The binder covers a mostly helical face of a DUF2383 domain-containing protein, where exposed nonpolar side chains lie among charged and polar ones. All structures and outcomes here are computed, so any gain or loss in binding is a prediction and not a measurement.

Target sequence: MSYPEYQADLQRIHESEVYGRAVFDTAARLTRHRGRKAKWLALKALEEQTLQRYLDYMAQTGQSVIEPTGWALKGRAEGAALAAMPWRLAMTLVRNATGPFQEKFLRLKEHAKEEERAFFAYVYAHEKALEAFAEKELARDPDSLKAVESLLAG

Starting binder, a 70-residue minibinder: VDDDDDTDEVLALLDEVFEGEDPADLEAAKAAFKASNRLKKLFGGEFDGFDFFFDAFLQTLKEYLRENKQ

Here is the predicted structure of the unmutated complex.
């Protein structure tokens, strides 16, 4: 993996967390159904945790943090859209949206040096947890948040 | 592929998705999709290869309709 590719993929983590936090925060605020609102808030909590771990990783490695441009605004618009959609469409979108992030973050994980391995594995697991949540919602599985809650616990 | 062609098809499919739903929700979804498209133009390449929510939106709408509205 070249250094420019590494830097771009690393910045993608920051962008995805700023975006995802904005999506799930807005969807939660606009969702009246208490059970669905709680699910959006759990996803938001995961985005906040991962963003904090990203910031900690960048500080620990001495790397400069570049503020993403426009991603929060994009997330707010699209979070409002998710809140307006039938639940099954929203879950299909969440599931499908994880694919491109998974590709980038799997590449980071596969090329991780030993000292980077835990962080990039966590970032990849974050995307897998979002996919698992959406898939279980579509399957009407009552334990849909299991993977998300596991990451939040620890 | 021309984004305007995909935009028109997305808007048409949203009409199908929201059949029997609250008309206000349809208008909110259309407005949000249009807002996302404007943001993509405004920020240019910032979202390039990363506009995931709506990047596969057309395919996702088709998948949803096939599974839930047939």
């Amino acid at each position: 993996m070249s250094y420019p590719e590494y830097q771009a993929d690393l910045q993608r983590i920051h962008e995805s967390e700023v975006y995802g936090r904005a999506v799930f925060d807005t969807a939660a605020r606009l969702t009246r159904h208490r059970g669905r609102k709680a699910k959006w808030l759990a996803l938001k909590a995961l985005e906040e945790q991962t963003l904090q771990r990203y910031l900690d990783y960048m500080a620990q490695t001495g790397q400069s943090v570049i503020e993403p441009t426009g991603w929060a605004l994009k997330g707010r618009a699209e979070g409002a859209a998710l809140a307006a959609m039938p639940w099954r469409l929203a879950m299909t979108l969440v599931r499908n949206a994880t694919g491109p992030f998974q590709e980038k973050f799997l590449r980071l994980k596969e090329h991780a040096k030993e000292e980077e391995r835990a962080f990039f594995a966590y970032v990849y697991a974050h995307e897998k947890a979002l996919e698992a949540f959406a898939e279980k919602e579509l399957a009407r599985d009552p334990d849909s948040l299991k993977a998300v809650e596991s990451l939040l616990a620890g | 592929v021309d984004d305007d062609d995909d935009t028109d098809e997305v808007l048409a499919l949203l009409d199908e998705v929201f059949e029997g739903e609250d008309p206000a929700d349809l208008e909110a979804a259309k407005a949000a999709f249009k807002a996302s498209n404007r943001l993509k133009k405004l920020f240019g390449g910032e979202f390039d290869g990363f506009d995931f929510f709506f990047d596969a939106f057309l395919q996702t709408l088709k998948e949803y309709l096939r599974e839930n509205k047939q």

The binder's first helix rests F18 against target A84, M85 and P86. Its second helix runs along the target from A81 back to T69, and the following loop places F50 on target R12, W71 and F101. Its third helix stretches from target P100 to R88. Each variant is made from the best design so far, the incumbent, and compared with it. Edits always refer to binder residues.

Y64L, late in the third helix, is predicted to be very harmful. The tyrosine lies against target R88 and L89, whereas the leucine variant cannot be placed on the target with confidence. A broad ring may cover these side chains in a way that leucine cannot, though there are no reliable new contacts to confirm this. Y64 stays.

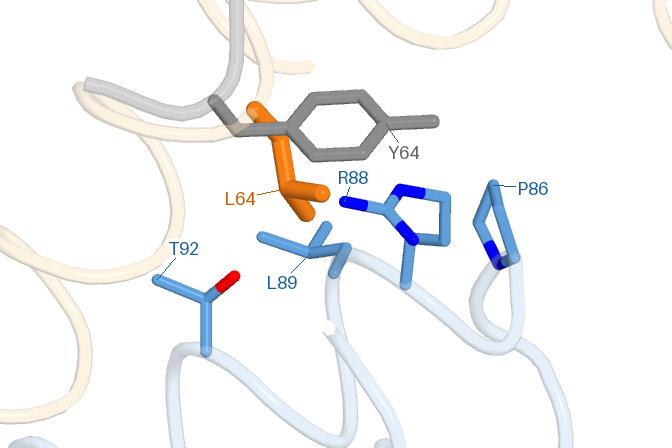
Y64L near target P86, R88, L89 and T92, with the variant laid onto the earlier pose, the old side chain gray, the new one orange and target residues blue. Only one of the repeated predictions is pictured each time, with dashes for its possible hydrogen bonds; the discussion ignores those that don't recur across predictions.

With F52P, at the start of the third helix, the modelled interface improves greatly. Phenylalanine touches target A97, P100 and F101, and proline keeps the latter two. Binder S36 gains a hydrogen bond to target K74 and E63 settles against target T92, while V17 leaves target P86 and D48 loses a backbone hydrogen bond to target R12. Proline suits a helix's first turn, and its compact ring may let the binder seat better. This variant becomes the incumbent.

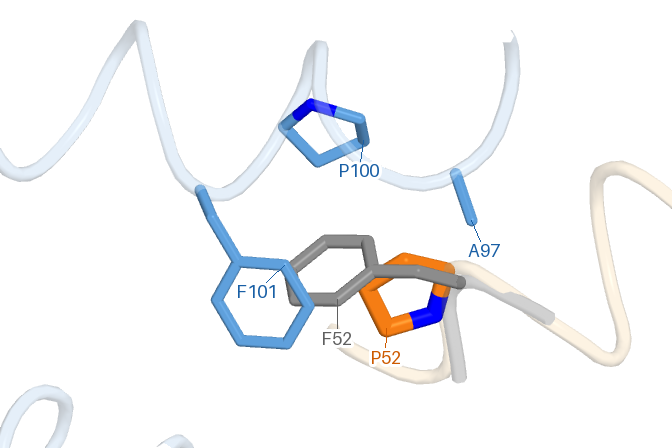
F52P beside target A97, P100 and F101.

T7A, in the first helix, is predicted to be harmless but brings no benefit. Neither threonine nor alanine makes lasting contact with the target, and the edit is set aside.

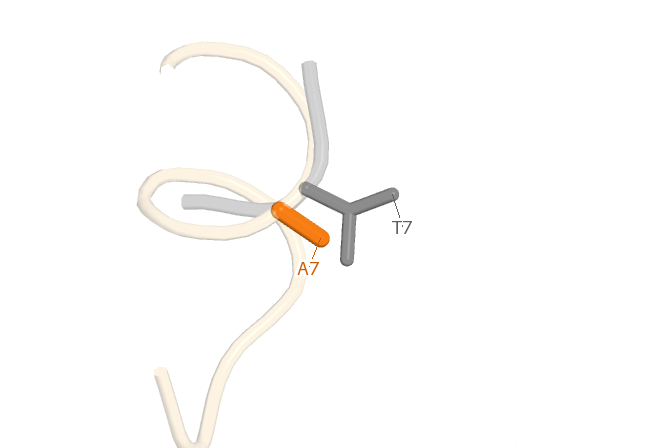
T7A, with no target residue near enough to draw.

The modelled interface improves with V17A, further along that helix. Valine only grazes target L89, and alanine grazes P86 and L89, while binder F53 gains contact with target A97. The smaller residue, which also favors helices, may ease the fit without supplying much contact itself. The edit joins the incumbent.

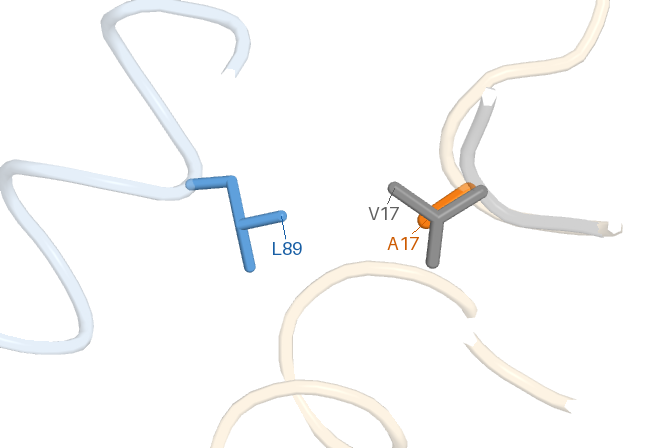
V17A next to target L89.

P52Y makes the modelled interface deteriorate sharply. Tyrosine keeps target P100 but loses F101. Binder F50 picks up target K74, but S36 loses its hydrogen bond to that lysine and F43 leaves target L73. Both aromatic residues tried here fare much worse than proline, suggesting that compactness or backbone shape matters more than ring area. P52 remains.

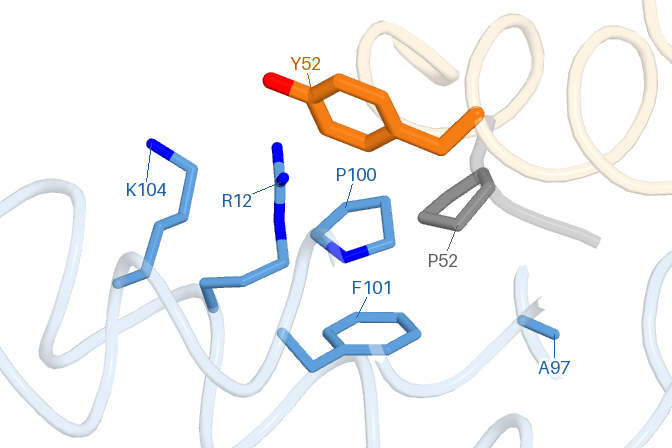
P52Y among target R12, A97, P100, F101 and K104.

E21Y, in the loop after the first helix, leaves the modelled interface about as good as before. Glutamate and tyrosine both lie against target P86, so this contact seems to need neither the charge nor the ring. The incumbent keeps E21.

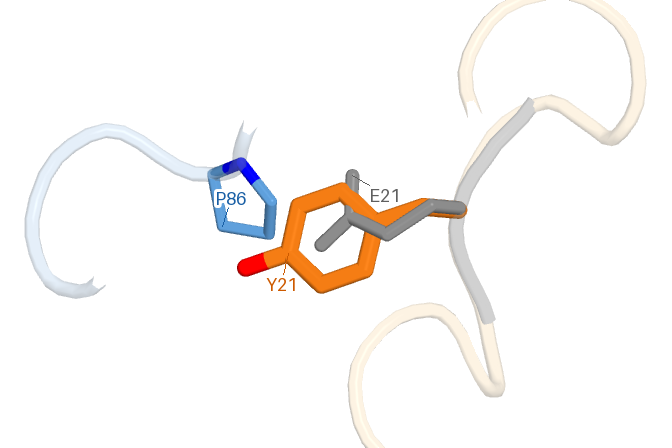
E21Y against target P86.

Together, A29S and E46S in the second helix and F53W in the third are predicted to be very harmful. S29, like the alanine, only brushes the target. S46 keeps target T69 but gives up the glutamate's packing and hydrogen bond with W71, along with its proximity to the like-charged E15. W53 keeps target E78 and L93 and adds A81, but loses Y19, L82 and A97. Binder S36 and L39 also lose contacts with target K74. Tryptophan may fit the phenylalanine's site poorly, but the edits cannot be judged separately, and none is kept.

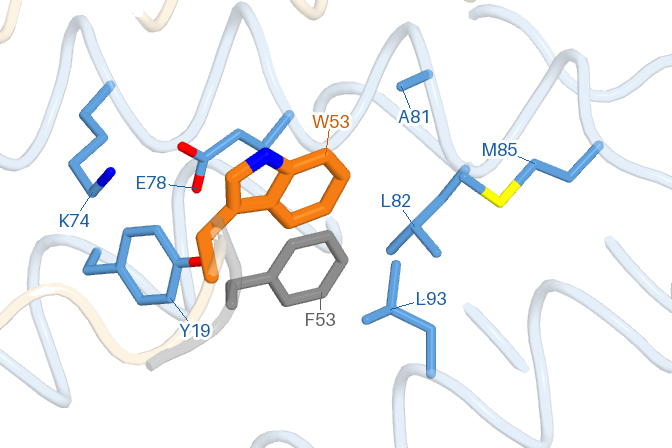
F53W among target Y19, K74, E78, A81, L82, M85 and L93.

A31S, in the second helix, is predicted to make little difference. The position has no consistent target contact before or after, so the added hydroxyl finds no partner there. The incumbent stands.

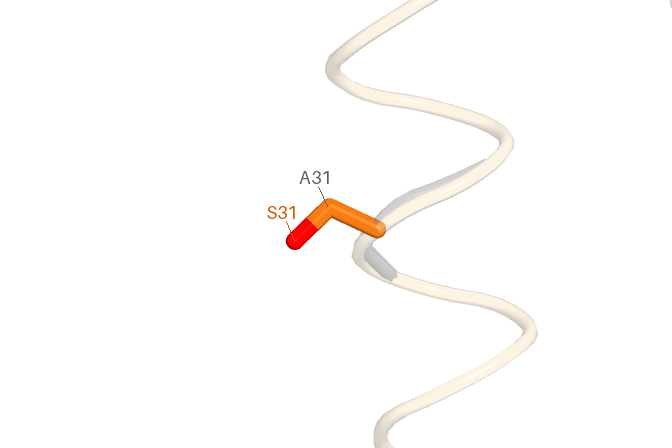
A31S, with no target residue within drawing distance.

Near the binder's C-terminus, N68T is predicted to be harmless. Asparagine hydrogen-bonds to target R88, while threonine makes no persistent contact. That bond apparently adds little, perhaps because water competes for it at the interface's edge. The edit is not adopted.

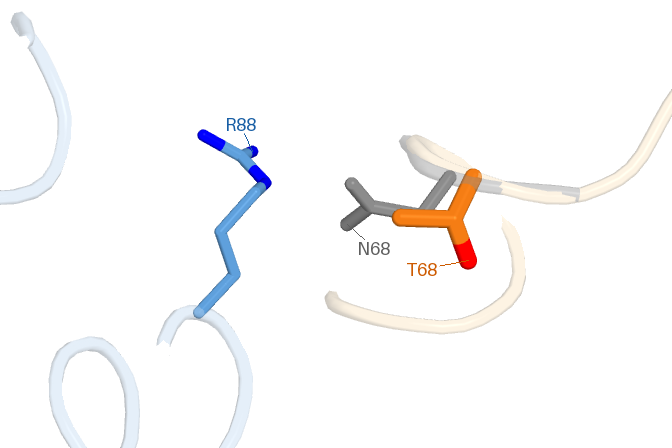
N68T near target R88.

With F47Y, at the end of the second helix, the modelled interface deteriorates. Both rings sit against target G70, W71 and K74, and the tyrosine adds a hydrogen bond to the G70 backbone. Elsewhere, binder F53 loses target A97 and E46 moves away from target E15. The new bond may not repay the cost of taking a hydroxyl out of water and fitting it in. F47 is retained.

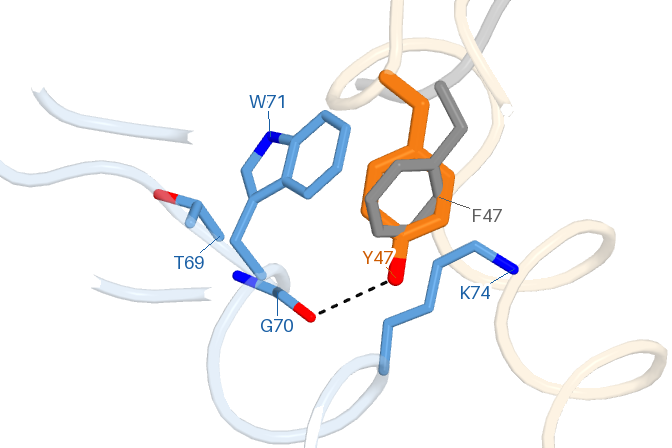
F47Y beside target T69, G70, W71 and K74.

A17Q is predicted to do severe harm. Alanine lightly touches target P86 and L89, whereas the glutamine variant has no dependable bound arrangement. With alanine also outperforming valine, the likely reading is that this spot has little room, especially for a long polar side chain. A17 stays.

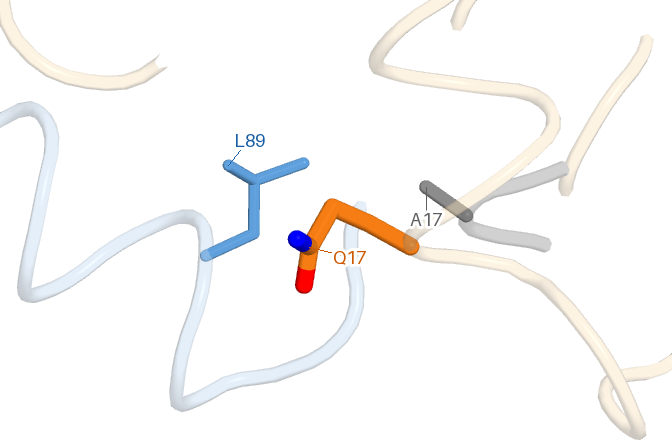
A17Q next to target L89.

The modelled interface holds steady with E63Q, in the third helix. Glutamine preserves the packing on target T92 and the hydrogen bond to N96, and replaces the salt bridge to R95 with a hydrogen bond. Reach and hydrogen bonding appear sufficient without the charge. The incumbent is unchanged.

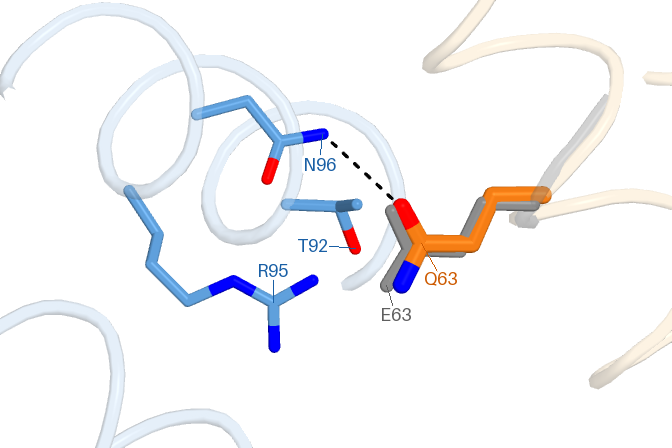
E63Q with target T92, R95 and N96.

N68H has no appreciable predicted effect. Histidine gives up the hydrogen bond to target R88, and binder F47 loses contact with target G70. As with threonine, the bond to R88 looks dispensable, but nothing is gained and N68 remains.

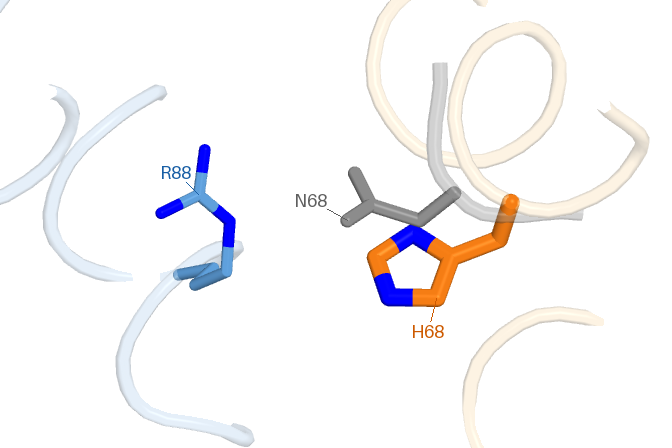
N68H near target R88.

Combining R38A, F43R and E46K, all in the second helix, makes the modelled interface deteriorate badly. Position 38 is clear of the target either way. F43 covers target T69, G70 and L73, while arginine keeps only T69, adding a hydrogen bond to its backbone. K46 loses the glutamate's contacts with target T69 and W71 and forms no salt bridge with E15. Lost packing is a plausible cause, though no single edit can be blamed. All are discarded.

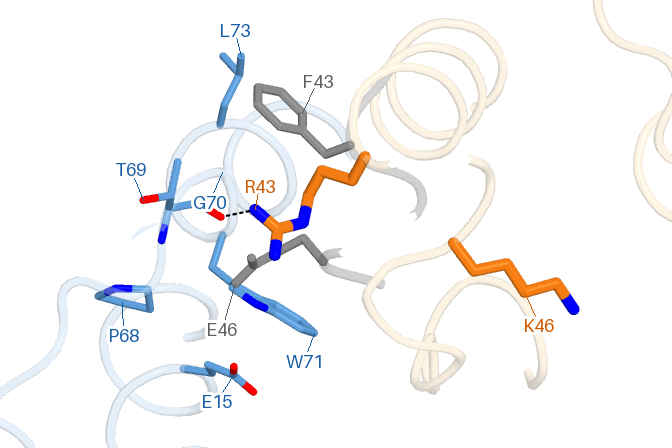
F43R and E46K near target E15, T69, G70, W71 and L73.

T7A, K40R in the second helix and F54Y in the third are jointly predicted to be helpful. Position 7 remains away from the target. Before and after, position 40 just reaches target K74, and position 54 skims K74 and E78. Binder A56 gains contact with target N96, and E46 no longer sits close to the like-charged target E15. T7A was neutral alone, which hints at the other edits, but their own contacts do not explain the gain. All three enter the incumbent.

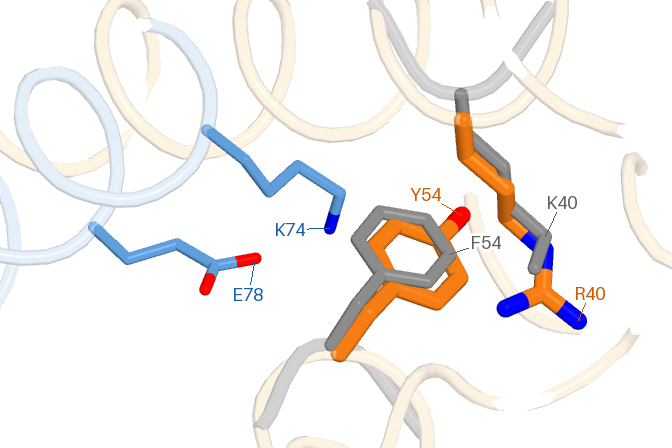
F54Y and K40R near target K74 and E78.

Y64L, now made on this incumbent, is again predicted to be very harmful. Leucine loses the tyrosine's contacts with target R88 and L89 and finds no lasting replacement. Binder F18 shifts from target A84, M85 and P86 onto L89, while D25 meets target P86 and P52 meets target W71. The rearrangement suggests that Y64 helps hold this end of the binder in register, and the tyrosine stays.

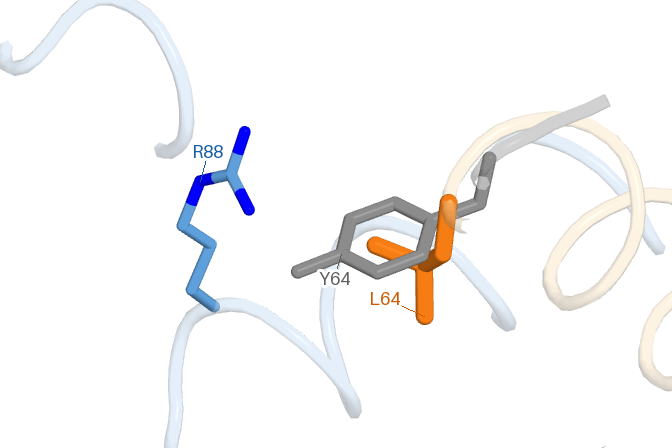
Y64L near target R88, with the old binder laid onto the new pose.

A29V, in the second helix, is predicted to be harmful. Alanine scarcely meets target A84, while valine presses against A81, A84 and M85. However, binder P52 trades target P100 for W71, and F53 loses target A97. The added bulk may shift the binder at the expense of contacts further away. The edit is dropped.

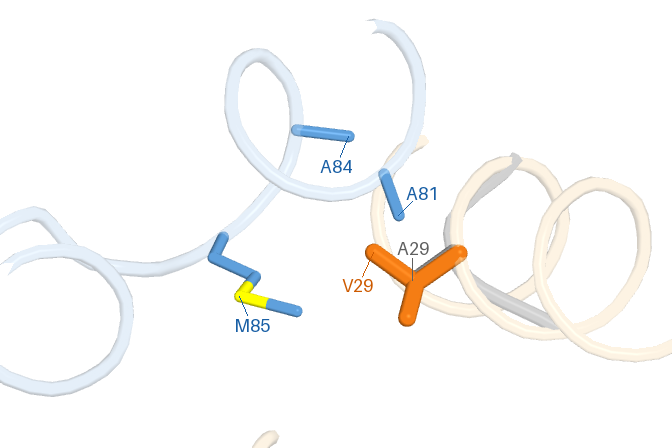
A29V against target A81, A84 and M85.

The combination of E21Y, L39I in the second helix and F57L in the third is predicted to be harmless overall. Y21 still rests on target P86, and I39 on L73 and K74. L57 keeps target L93 but loses M85. Binder E46 returns toward target E15, and F53 loses target A97, so that loss does not always accompany a worse outcome. Nonpolar replacements seem tolerated at 39 and 57, though their effects could offset each other. The incumbent stands.

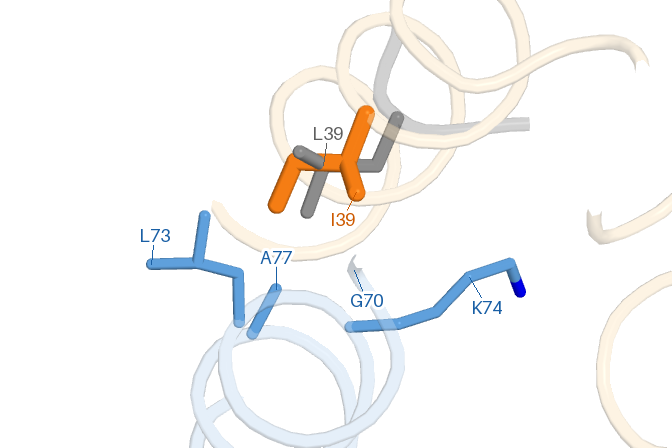
L39I beside target G70, L73, K74 and A77.

The best design overall carries T7A, V17A, K40R, F52P and F54Y. Its interface is modelled with confidence, and it is predicted to bind far better than the starting design.

Final binder: VDDDDDADEVLALLDEAFEGEDPADLEAAKAAFKASNRLRKLFGGEFDGFDPFYDAFLQTLKEYLRENKQ

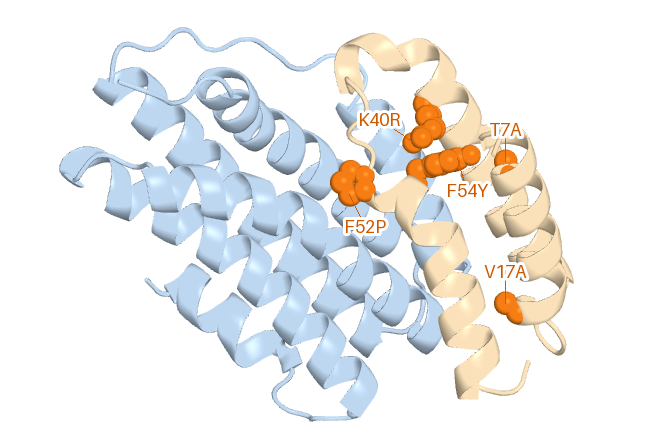
The whole final complex, with the target pale blue, the binder pale orange and the side chains that differ from the start as orange spheres.

For this target, the predictions favor broad nonpolar coverage with small residues at a few positions. The best-supported choices are binder Y64 over target R88 and L89, proline at 52 against target P100 and F101, alanine at 17 and 29, and phenylalanine rather than tyrosine at 47. Binder F43 and F53 are worth keeping, though they were changed only in combinations, as is the jointly helpful set of A7, R40 and Y54. Binder F18, F50, T60 and L61 also carry the modelled interface, and S36 and D51 make polar contacts with target K74, but none of these was varied.

The predictions leave more freedom at binder positions 21, 31 and 68, accept glutamate or glutamine at 63, and appear to allow similar nonpolar residues at 39 and 57. They disfavor aromatic rings at 52, leucine at 64 and extra bulk at 17 or 29. An added contact or hydrogen bond is not enough to expect tighter binding, since the rest of the binder must stay well seated.